# Reshaping a nanobody against a phytocyanin domain

The target is a phytocyanin domain-containing protein from Erythranthe guttata: MALKKLVVVLLGVMLESNKVDATVWNVGDHGWTFDVQGWESGKNFMAGDTLVFNYKVGDHSVTIVNESNYKECIVPEDAIIYSSGHDEFVLNKGITYFTCGILGHCTAGMHIAPYAA

The starting nanobody: QVQLQESGGGLVQAGGSLRLSCAASGQINSDWIMGWFRQAPGKEREFVALINLSNGKTYYADSVQGRFTISRDNAETTVYLQMNSLKPEDTAVYYCAAQRIRGGPGPGSKDYWGQGTQVTVSS

In silico complex, binder last:
Amino acid sequence: MALKKLVVVLLGVMLESNKVDATVWNVGDHGWTFDVQGWESGKNFMAGDTLVFNYKVGDHSVTIVNESNYKECIVPEDAIIYSSGHDEFVLNKGITYFTCGILGHCTAGMHIAPYAA
Amino acid sequence: QVQLQESGGGLVQAGGSLRLSCAASGQINSDWIMGWFRQAPGKEREFVALINLSNGKTYYADSVQGRFTISRDNAETTVYLQMNSLKPEDTAVYYCAAQRIRGGPGPGSKDYWGQGTQVTVSS
Repeated sequence: MALKKLVVVLLGVMLESNKVDATVWNVGDHGWTFDVQGWESGKNFMAGDTLVFNYKVGDHSVTIVNESNYKECIVPEDAIIYSSGHDEFVLNKGITYFTCGILGHCTAGMHIAPYAA
Repeated sequence: QVQLQESGGGLVQAGGSLRLSCAASGQINSDWIMGWFRQAPGKEREFVALINLSNGKTYYADSVQGRFTISRDNAETTVYLQMNSLKPEDTAVYYCAAQRIRGGPGPGSKDYWGQGTQVTVSS
């Protein structure tokens, strides 16, 4: 009885230490909206952090694109579009290019390119 | 299967007004966003105005805010751009564009573009 409780406590401690390093970031000072570009500057993102995109359903969307498409505000026809109003993404190491896939929204400042260490 | 045709372009003196129309053929309904873009010679195409047909929300480029108004007819098959207080820097080919807005994860929506209408503003 006591030995089984000790093993559970040790495993729980190991799992909890791995969880302490992850951060949840809410994208944008006023949510995912126009002119959000630049919000990511000066923030220290880490691989495993979660970005949360909050917006009213129907107003915006979220997709990940490559660097070239990000800079030119191109969303390929085969891009996967998320539009639930609360989209969560776990960051991988490196730069991830997020854009709104709705016509004209990227050029209206709805794209960000966070770097995660 | 959506086709867009712009009309209403032309030559106008600075300070004047024009109204552009975009007639859509095919299945356009409240699940769509429509808008106007423009391209001047030697420049990249730039956003001008958008209207979300599901909720009527509009958004304008800073350069046209307060001078241009995007609107739609009751059937949501024609979108207008009322251009007031025109400046020589508004000279461009104006394009109508449309995109179906999708809910949930899935393939992206195709953008539909008109052939453009020339607007020339003389000083």

The site is mostly loops, including the target's Lys56 to Asp59, Glu77 to Ser83 and Gly101 to Gly104, with the helical Ala108 nearby. The nanobody gathers Ile33, Phe37, Leu50, Ala97 and Gln99 around the target's Leu103, while its CDR3 loop runs along the target's Ile81 and Ser83.

All structures here are computed, and every verdict on binding comes from a prediction, not a measurement. Each candidate adds mutations to the incumbent, the best nanobody so far. Numbering is sequential along each chain, with no antibody scheme.

## The CDR loops and their bases

What does N52K/A98G do, with one mutation in CDR2 and one at the base of CDR3?

Prediction: It is harmful. The nanobody's Asn52 only grazes the target's Gly58, as Ala98 does the target's Leu103. The candidate has no reliable pose, and such faint contacts leave the loss unexplained.

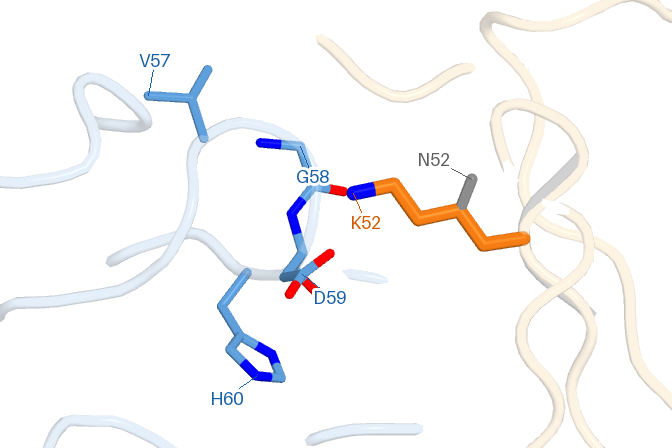
N52K laid onto the earlier pose near the target's Gly58 and Asp59, with the old side chain gray, the new one orange and target residues blue. Only one of the repeated predictions is pictured each time, with dashes for its possible hydrogen bonds; only those that persist from model to model count as bonds in the text.

How does G106L/P107A fare in the middle of CDR3?

Prediction: Binding is sharply diminished. The nanobody's Gly106 makes a backbone-to-backbone hydrogen bond with the target's Ile81, while Pro107 skims the surface. Replacing flexible glycine and rigid proline may reshape the loop, though no dependable pose emerges to show it.

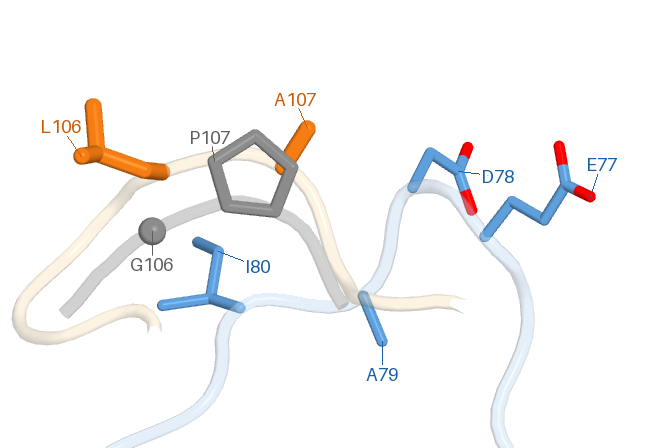
G106L/P107A beside the target's Glu77 to Ile80.

What about N55D/R102G/G106I, spanning CDR2 and CDR3?

Prediction: The trio is very harmful, and its placement is uncertain. The nanobody's Asn55 hardly meets the target's Asp59, but Arg102 and Gly106 hydrogen-bond through their backbones to the target's Ser83 and Ile81. A new glycine and a branched isoleucine could each unsettle that arrangement.

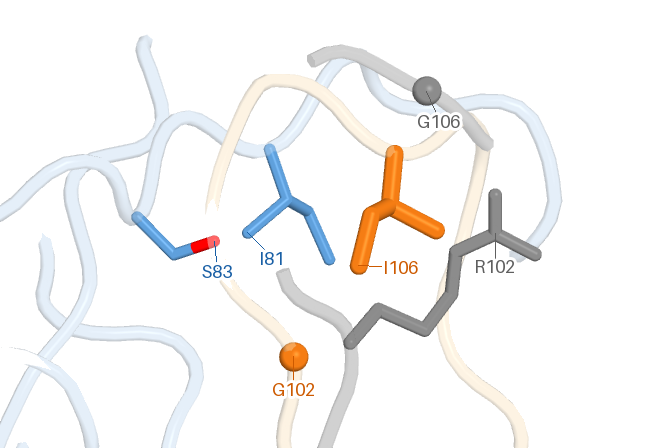
R102G/G106I with the target's Ile81 and Ser83.

Can G35Y in CDR1 go together with I101V/R102K in CDR3?

Prediction: Binding falls steeply, again without a trustworthy pose. The CDR3 mutations are conservative, whereas G35Y puts a large ring where the nanobody just brushes the target's Leu103. Crowding is a plausible cause.

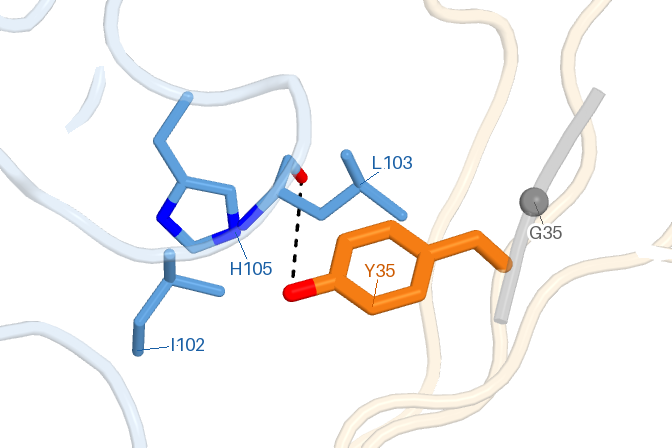
G35Y near the target's Ile102, Leu103 and His105.

What happens with Y59K in CDR2 and R102P/G103Y in CDR3?

Prediction: They greatly boost binding, and this candidate becomes the incumbent. The nanobody's Pro102 keeps the backbone hydrogen bond to the target's Ser83 and adds packing against its Ile81, Ser83 and Ile102. The new Tyr103 covers the target's Val57 and Gly58, and the nanobody's Ile101 now meets Gly58 too. Lys59 keeps the old tyrosine's contact with the target's Phe34 but gives up Ala108 and a hydrogen bond to Asp35. Better nonpolar packing by CDR3 may outweigh those losses.

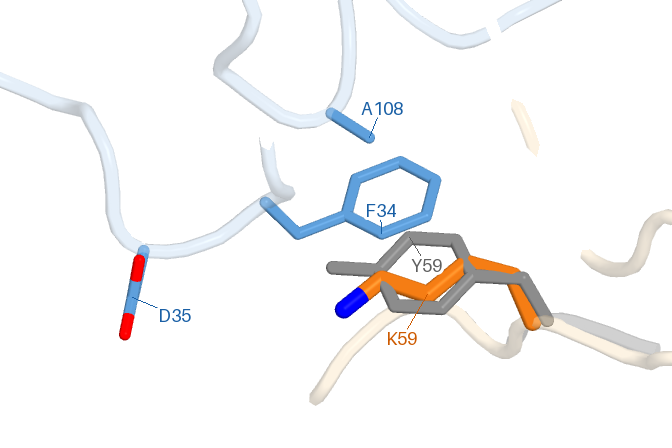
Y59K with the target's Phe34, Asp35 and Ala108.

## The faces over the target's Leu103 and Tyr82

How does the nanobody take L50N in CDR2 with P102F/Y103S in CDR3?

Prediction: The combination diminishes binding. The nanobody's Asn50 trades leucine's packing on the target's Leu103 and Gly104 for hydrogen bonds to the Leu103 backbone and His105. Its Phe102 and Ser103 make only glancing contact, and Ile33 and Ile101 lose packing too. The polar gains apparently cannot repay the nonpolar losses.

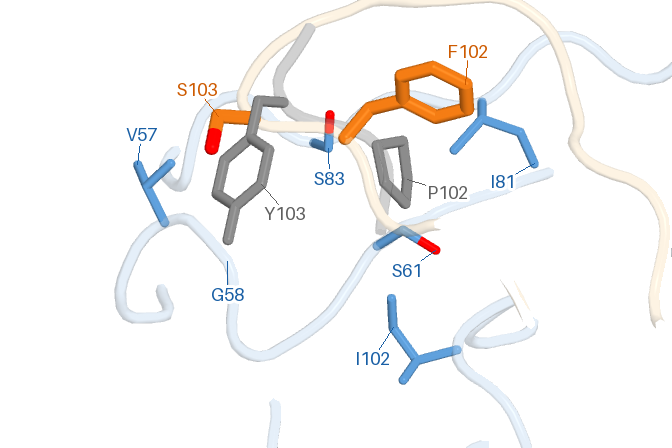
P102F/Y103S among the target's Val57, Gly58, Ile81, Ser83 and Ile102.

What comes of two tyrosines, N55Y/P105Y?

Prediction: They are harmless, leaving binding about level and the incumbent in place. The nanobody's Tyr105 rests on the target's Ile80 and Tyr82, where the incumbent's proline makes little contact, and Gly104 gains a backbone-to-backbone bond with the target's Ser83. Tyr55, however, loses asparagine's hydrogen bond to the target's Asp59. The effects may cancel.

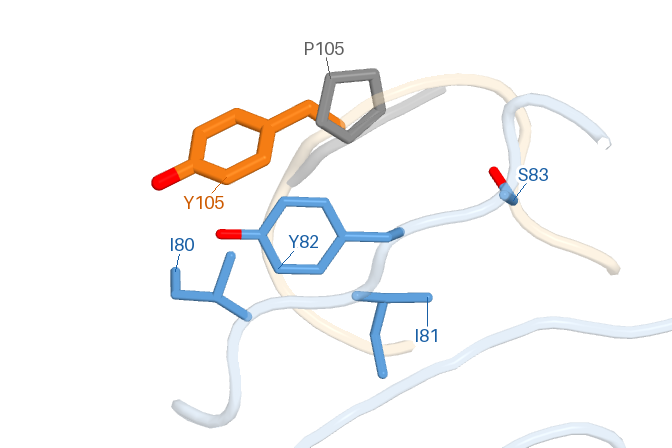
P105Y against the target's Ile80 to Ser83.

What is the effect of L50Q in CDR2 plus G106I/D111M in CDR3?

Prediction: This set is severely harmful and yields no credible pose. A polar glutamine replaces the leucine lying on the target's Leu103 and Gly104, and the glycine paired with the target's Ile81 is gone. Either could matter more than the nanobody's Asp111, which scarcely reaches the target.

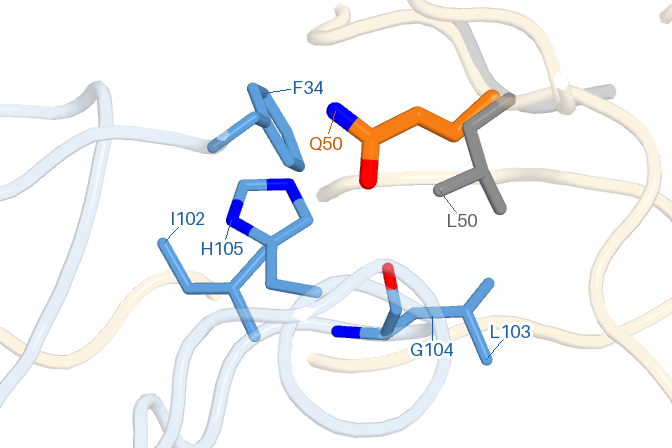
L50Q near the target's Phe34 and Ile102 to His105.

Where does K59W/Q99L/P107T take the nanobody?

Prediction: Binding is heavily diminished, and the pose shifts. The nanobody's Gln99 hydrogen-bonds to the backbone of the target's Gly101 and Leu103, which a leucine side chain cannot do. Leu99 instead lands on the target's Phe34 and Gly104, with Trp59 on its Ala108 and Thr107 near its Asp59. Losing a polar anchor may be what lets the nanobody move.

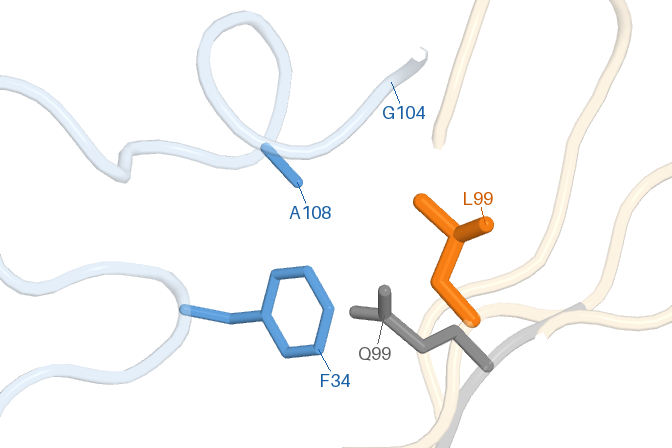
Q99L with the target's Phe34, Gly104 and Ala108, the old binder laid onto the new pose.

## The rim from the target's Asp59 to Ser83

How do two new charges, N55D/P107R, work out?

Prediction: They boost binding, giving a new incumbent. The nanobody's Arg107 packs on the target's Asp78, in an acidic stretch that should suit a positive side chain. Yet Asp55 swaps a hydrogen bond for a like charge beside the target's Asp59, and Pro102 loses its bond to the target's Ser83. Arginine is the likelier helper, though it is not tested alone.

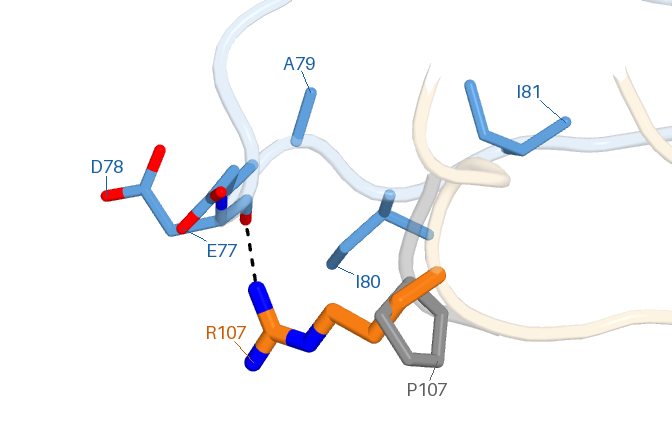
P107R along the target's Glu77 to Ile81.

What about three aliphatic side chains, K59I/Y103L/G104V?

Prediction: Together they are harmful. The nanobody's Ile59 still meets the target's Phe34, and Val104 keeps the backbone bond to the target's Ser83. But Leu103 on the nanobody only brushes the target's Val57 and Gly58, and Pro102 comes off the target's Ile102. A broad ring seems to cover this patch better.

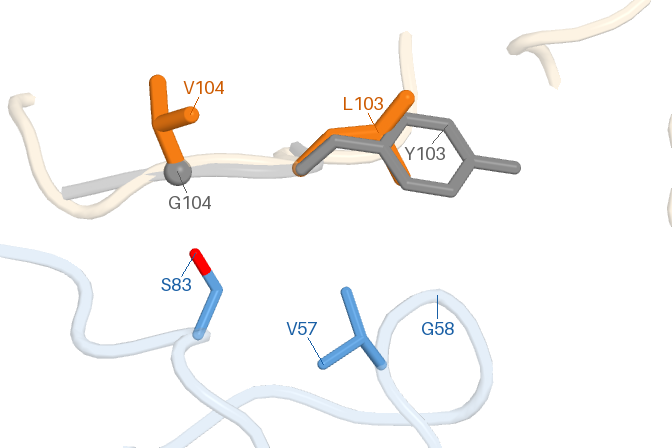
Y103L/G104V near the target's Val57, Gly58 and Ser83.

What follows from K59Y/P105I/D111E, which restores the starting tyrosine in CDR2?

Prediction: Binding is diminished. The nanobody's Ile105 and Glu111 gain packing on the target's Tyr82 and Leu103, while Tyr59 meets its Phe34 as lysine does. Against that, the nanobody's Gln99 loses the target's Ile102, and Pro102 loses its Ser83. These mixed changes point to no clear cause.

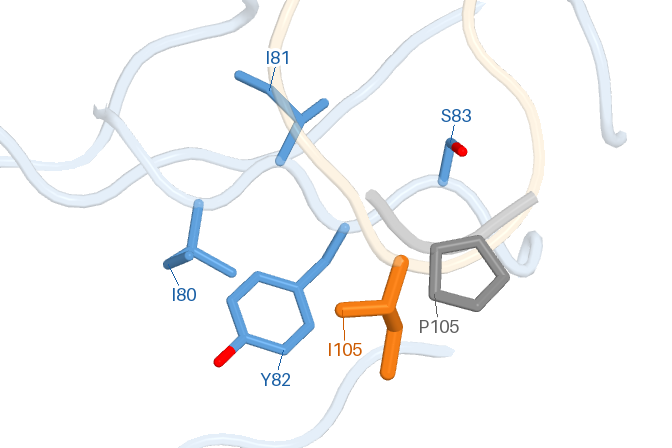
P105I beside the target's Ile80 to Ser83.

Can two CDR3 glycines take side chains, as in G104A/G108F?

Prediction: The pair is highly harmful. The nanobody's Ala104 retains the backbone bond to the target's Ser83, and Phe108 packs on the target's Glu77, whereas glycine just skims Ala79 and Ile81. Contacts alone do not explain the drop; the loop may need a shape that glycine permits.

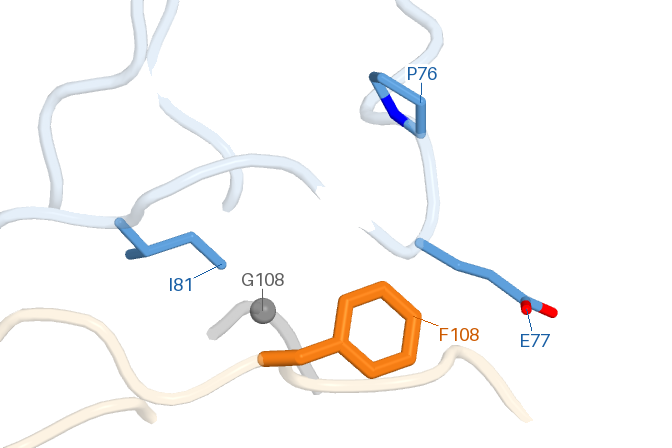
G108F near the target's Pro76, Glu77 and Ile81.

How does L50A/K59N in CDR2 combine with G104M in CDR3?

Prediction: Binding suffers badly. The nanobody's Ala50 is too short to keep leucine's packing on the target's Leu103 and Gly104, and its Phe47 shifts from the target's Ala108 to Gly104. Asn59 and Met104 preserve the earlier contacts. A gap beside the target's Leu103 may contribute, as may the missing glycine.

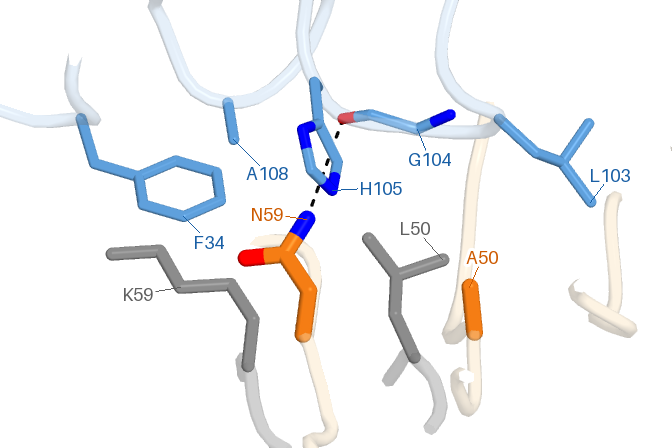
L50A/K59N with the target's Phe34, Leu103, Gly104 and Ala108.

## CDR3 along the target's Ile81

What does P105T/G108F/D111E do, all within CDR3?

Prediction: It is helpful, and takes over as the incumbent. The nanobody's Phe108 now nestles against the target's Val75, Glu77, Ile81 and Gly101, with a backbone-to-backbone bond to Ala79. Thr105 and Glu111 add packing on the target's Tyr82 and Leu103, although Gln99 leaves the target's Ile102. The same phenylalanine fares poorly alongside G104A, so its value may depend on the surrounding loop.

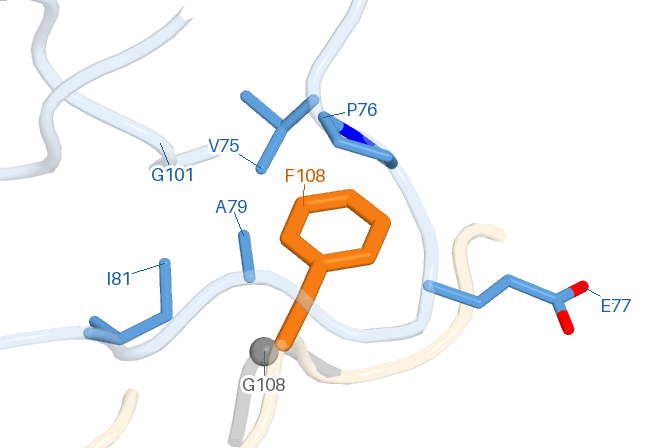
G108F among the target's Val75, Glu77, Ala79, Ile81 and Gly101.

What happens when P102R/G106D/E111A redistributes CDR3's charges?

Prediction: Binding is strongly diminished, with no convincing pose. The nanobody gives up the proline packed on the target's Ile81, Ser83 and Ile102, the glycine paired with Ile81, and the glutamate against Leu103. Any of these losses could contribute.

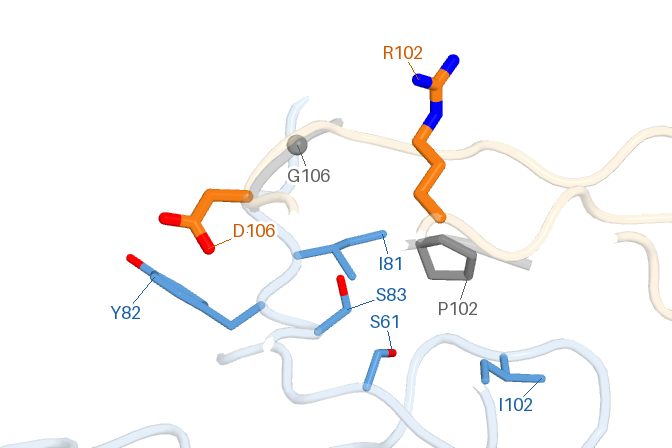
P102R/G106D near the target's Ile81, Ser83 and Ile102.

And how does P102R/G106L compare?

Prediction: It too is very harmful. The nanobody's Arg102 hardly reaches the target's Ser83. Leu106 packs on the target's Ile80 and Tyr82 but loses the backbone bond to Ile81, and Phe108 loses its bond to the target's Ala79. Side-chain packing seems a poor substitute for the backbone pairing.

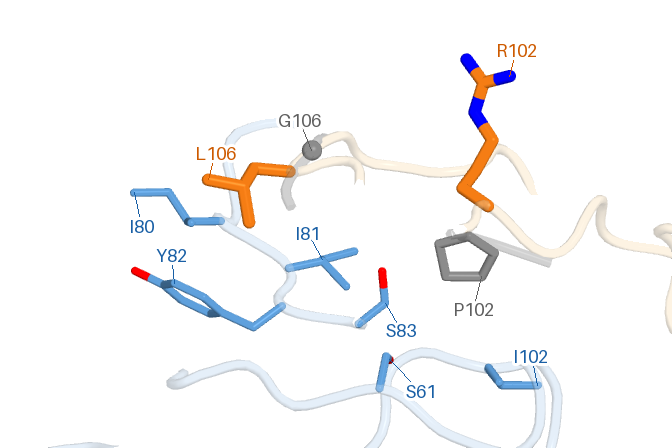
P102R/G106L with the target's Ile80 to Ser83 and Ile102.

## What this target wants

The best design carries N55D/Y59K/R102P/G103Y/P105T/P107R/G108F/D111E. It has a confidently modelled interface and is predicted to bind far better than the start.

Its sequence: QVQLQESGGGLVQAGGSLRLSCAASGQINSDWIMGWFRQAPGKEREFVALINLSDGKTKYADSVQGRFTISRDNAETTVYLQMNSLKPEDTAVYYCAAQRIPYGTGRFSKEYWGQGTQVTVSS

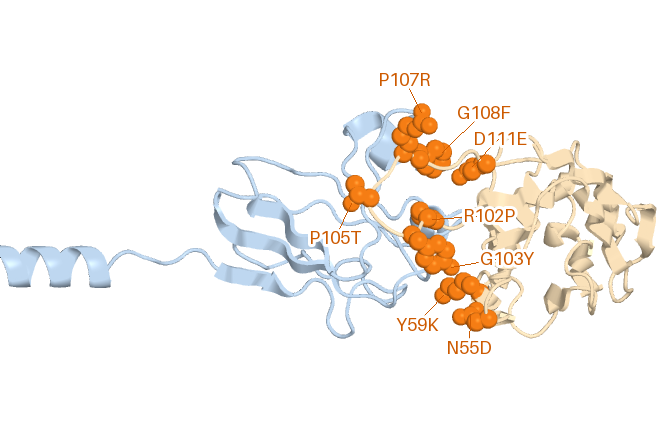
The final complex, with the target pale blue, the nanobody pale orange and side chains that differ from the start as orange spheres.

The predictions favor a largely nonpolar cradle around the target's Ile102, Leu103 and Gly104, built from the nanobody's Ile33, Phe37, Leu50 and Ala97, with Gln99 bonding to the target's backbone. In CDR2, the nanobody's Lys57 forms a salt bridge with the target's Asp59, and Lys59 rests on the target's Phe34.

In CDR3, they favor compact Pro102 against the target's Ile81 and Ile102, aromatic Tyr103 over its Val57 and Gly58, and positive Arg107 by its acidic stretch. The nanobody's Phe108 fits beside the target's Val75 and Ile81 when accompanied by Thr105 and Glu111. Glycine is favored at the nanobody's positions 104 and 106, whose backbones bond to the target's Ser83 and Ile81.

The predictions argue against replacing either glycine, making the nanobody's position 50 small or polar, or removing its Gln99. Because every candidate combines mutations, these preferences are inferences from patterns, and no single mutation's effect is isolated.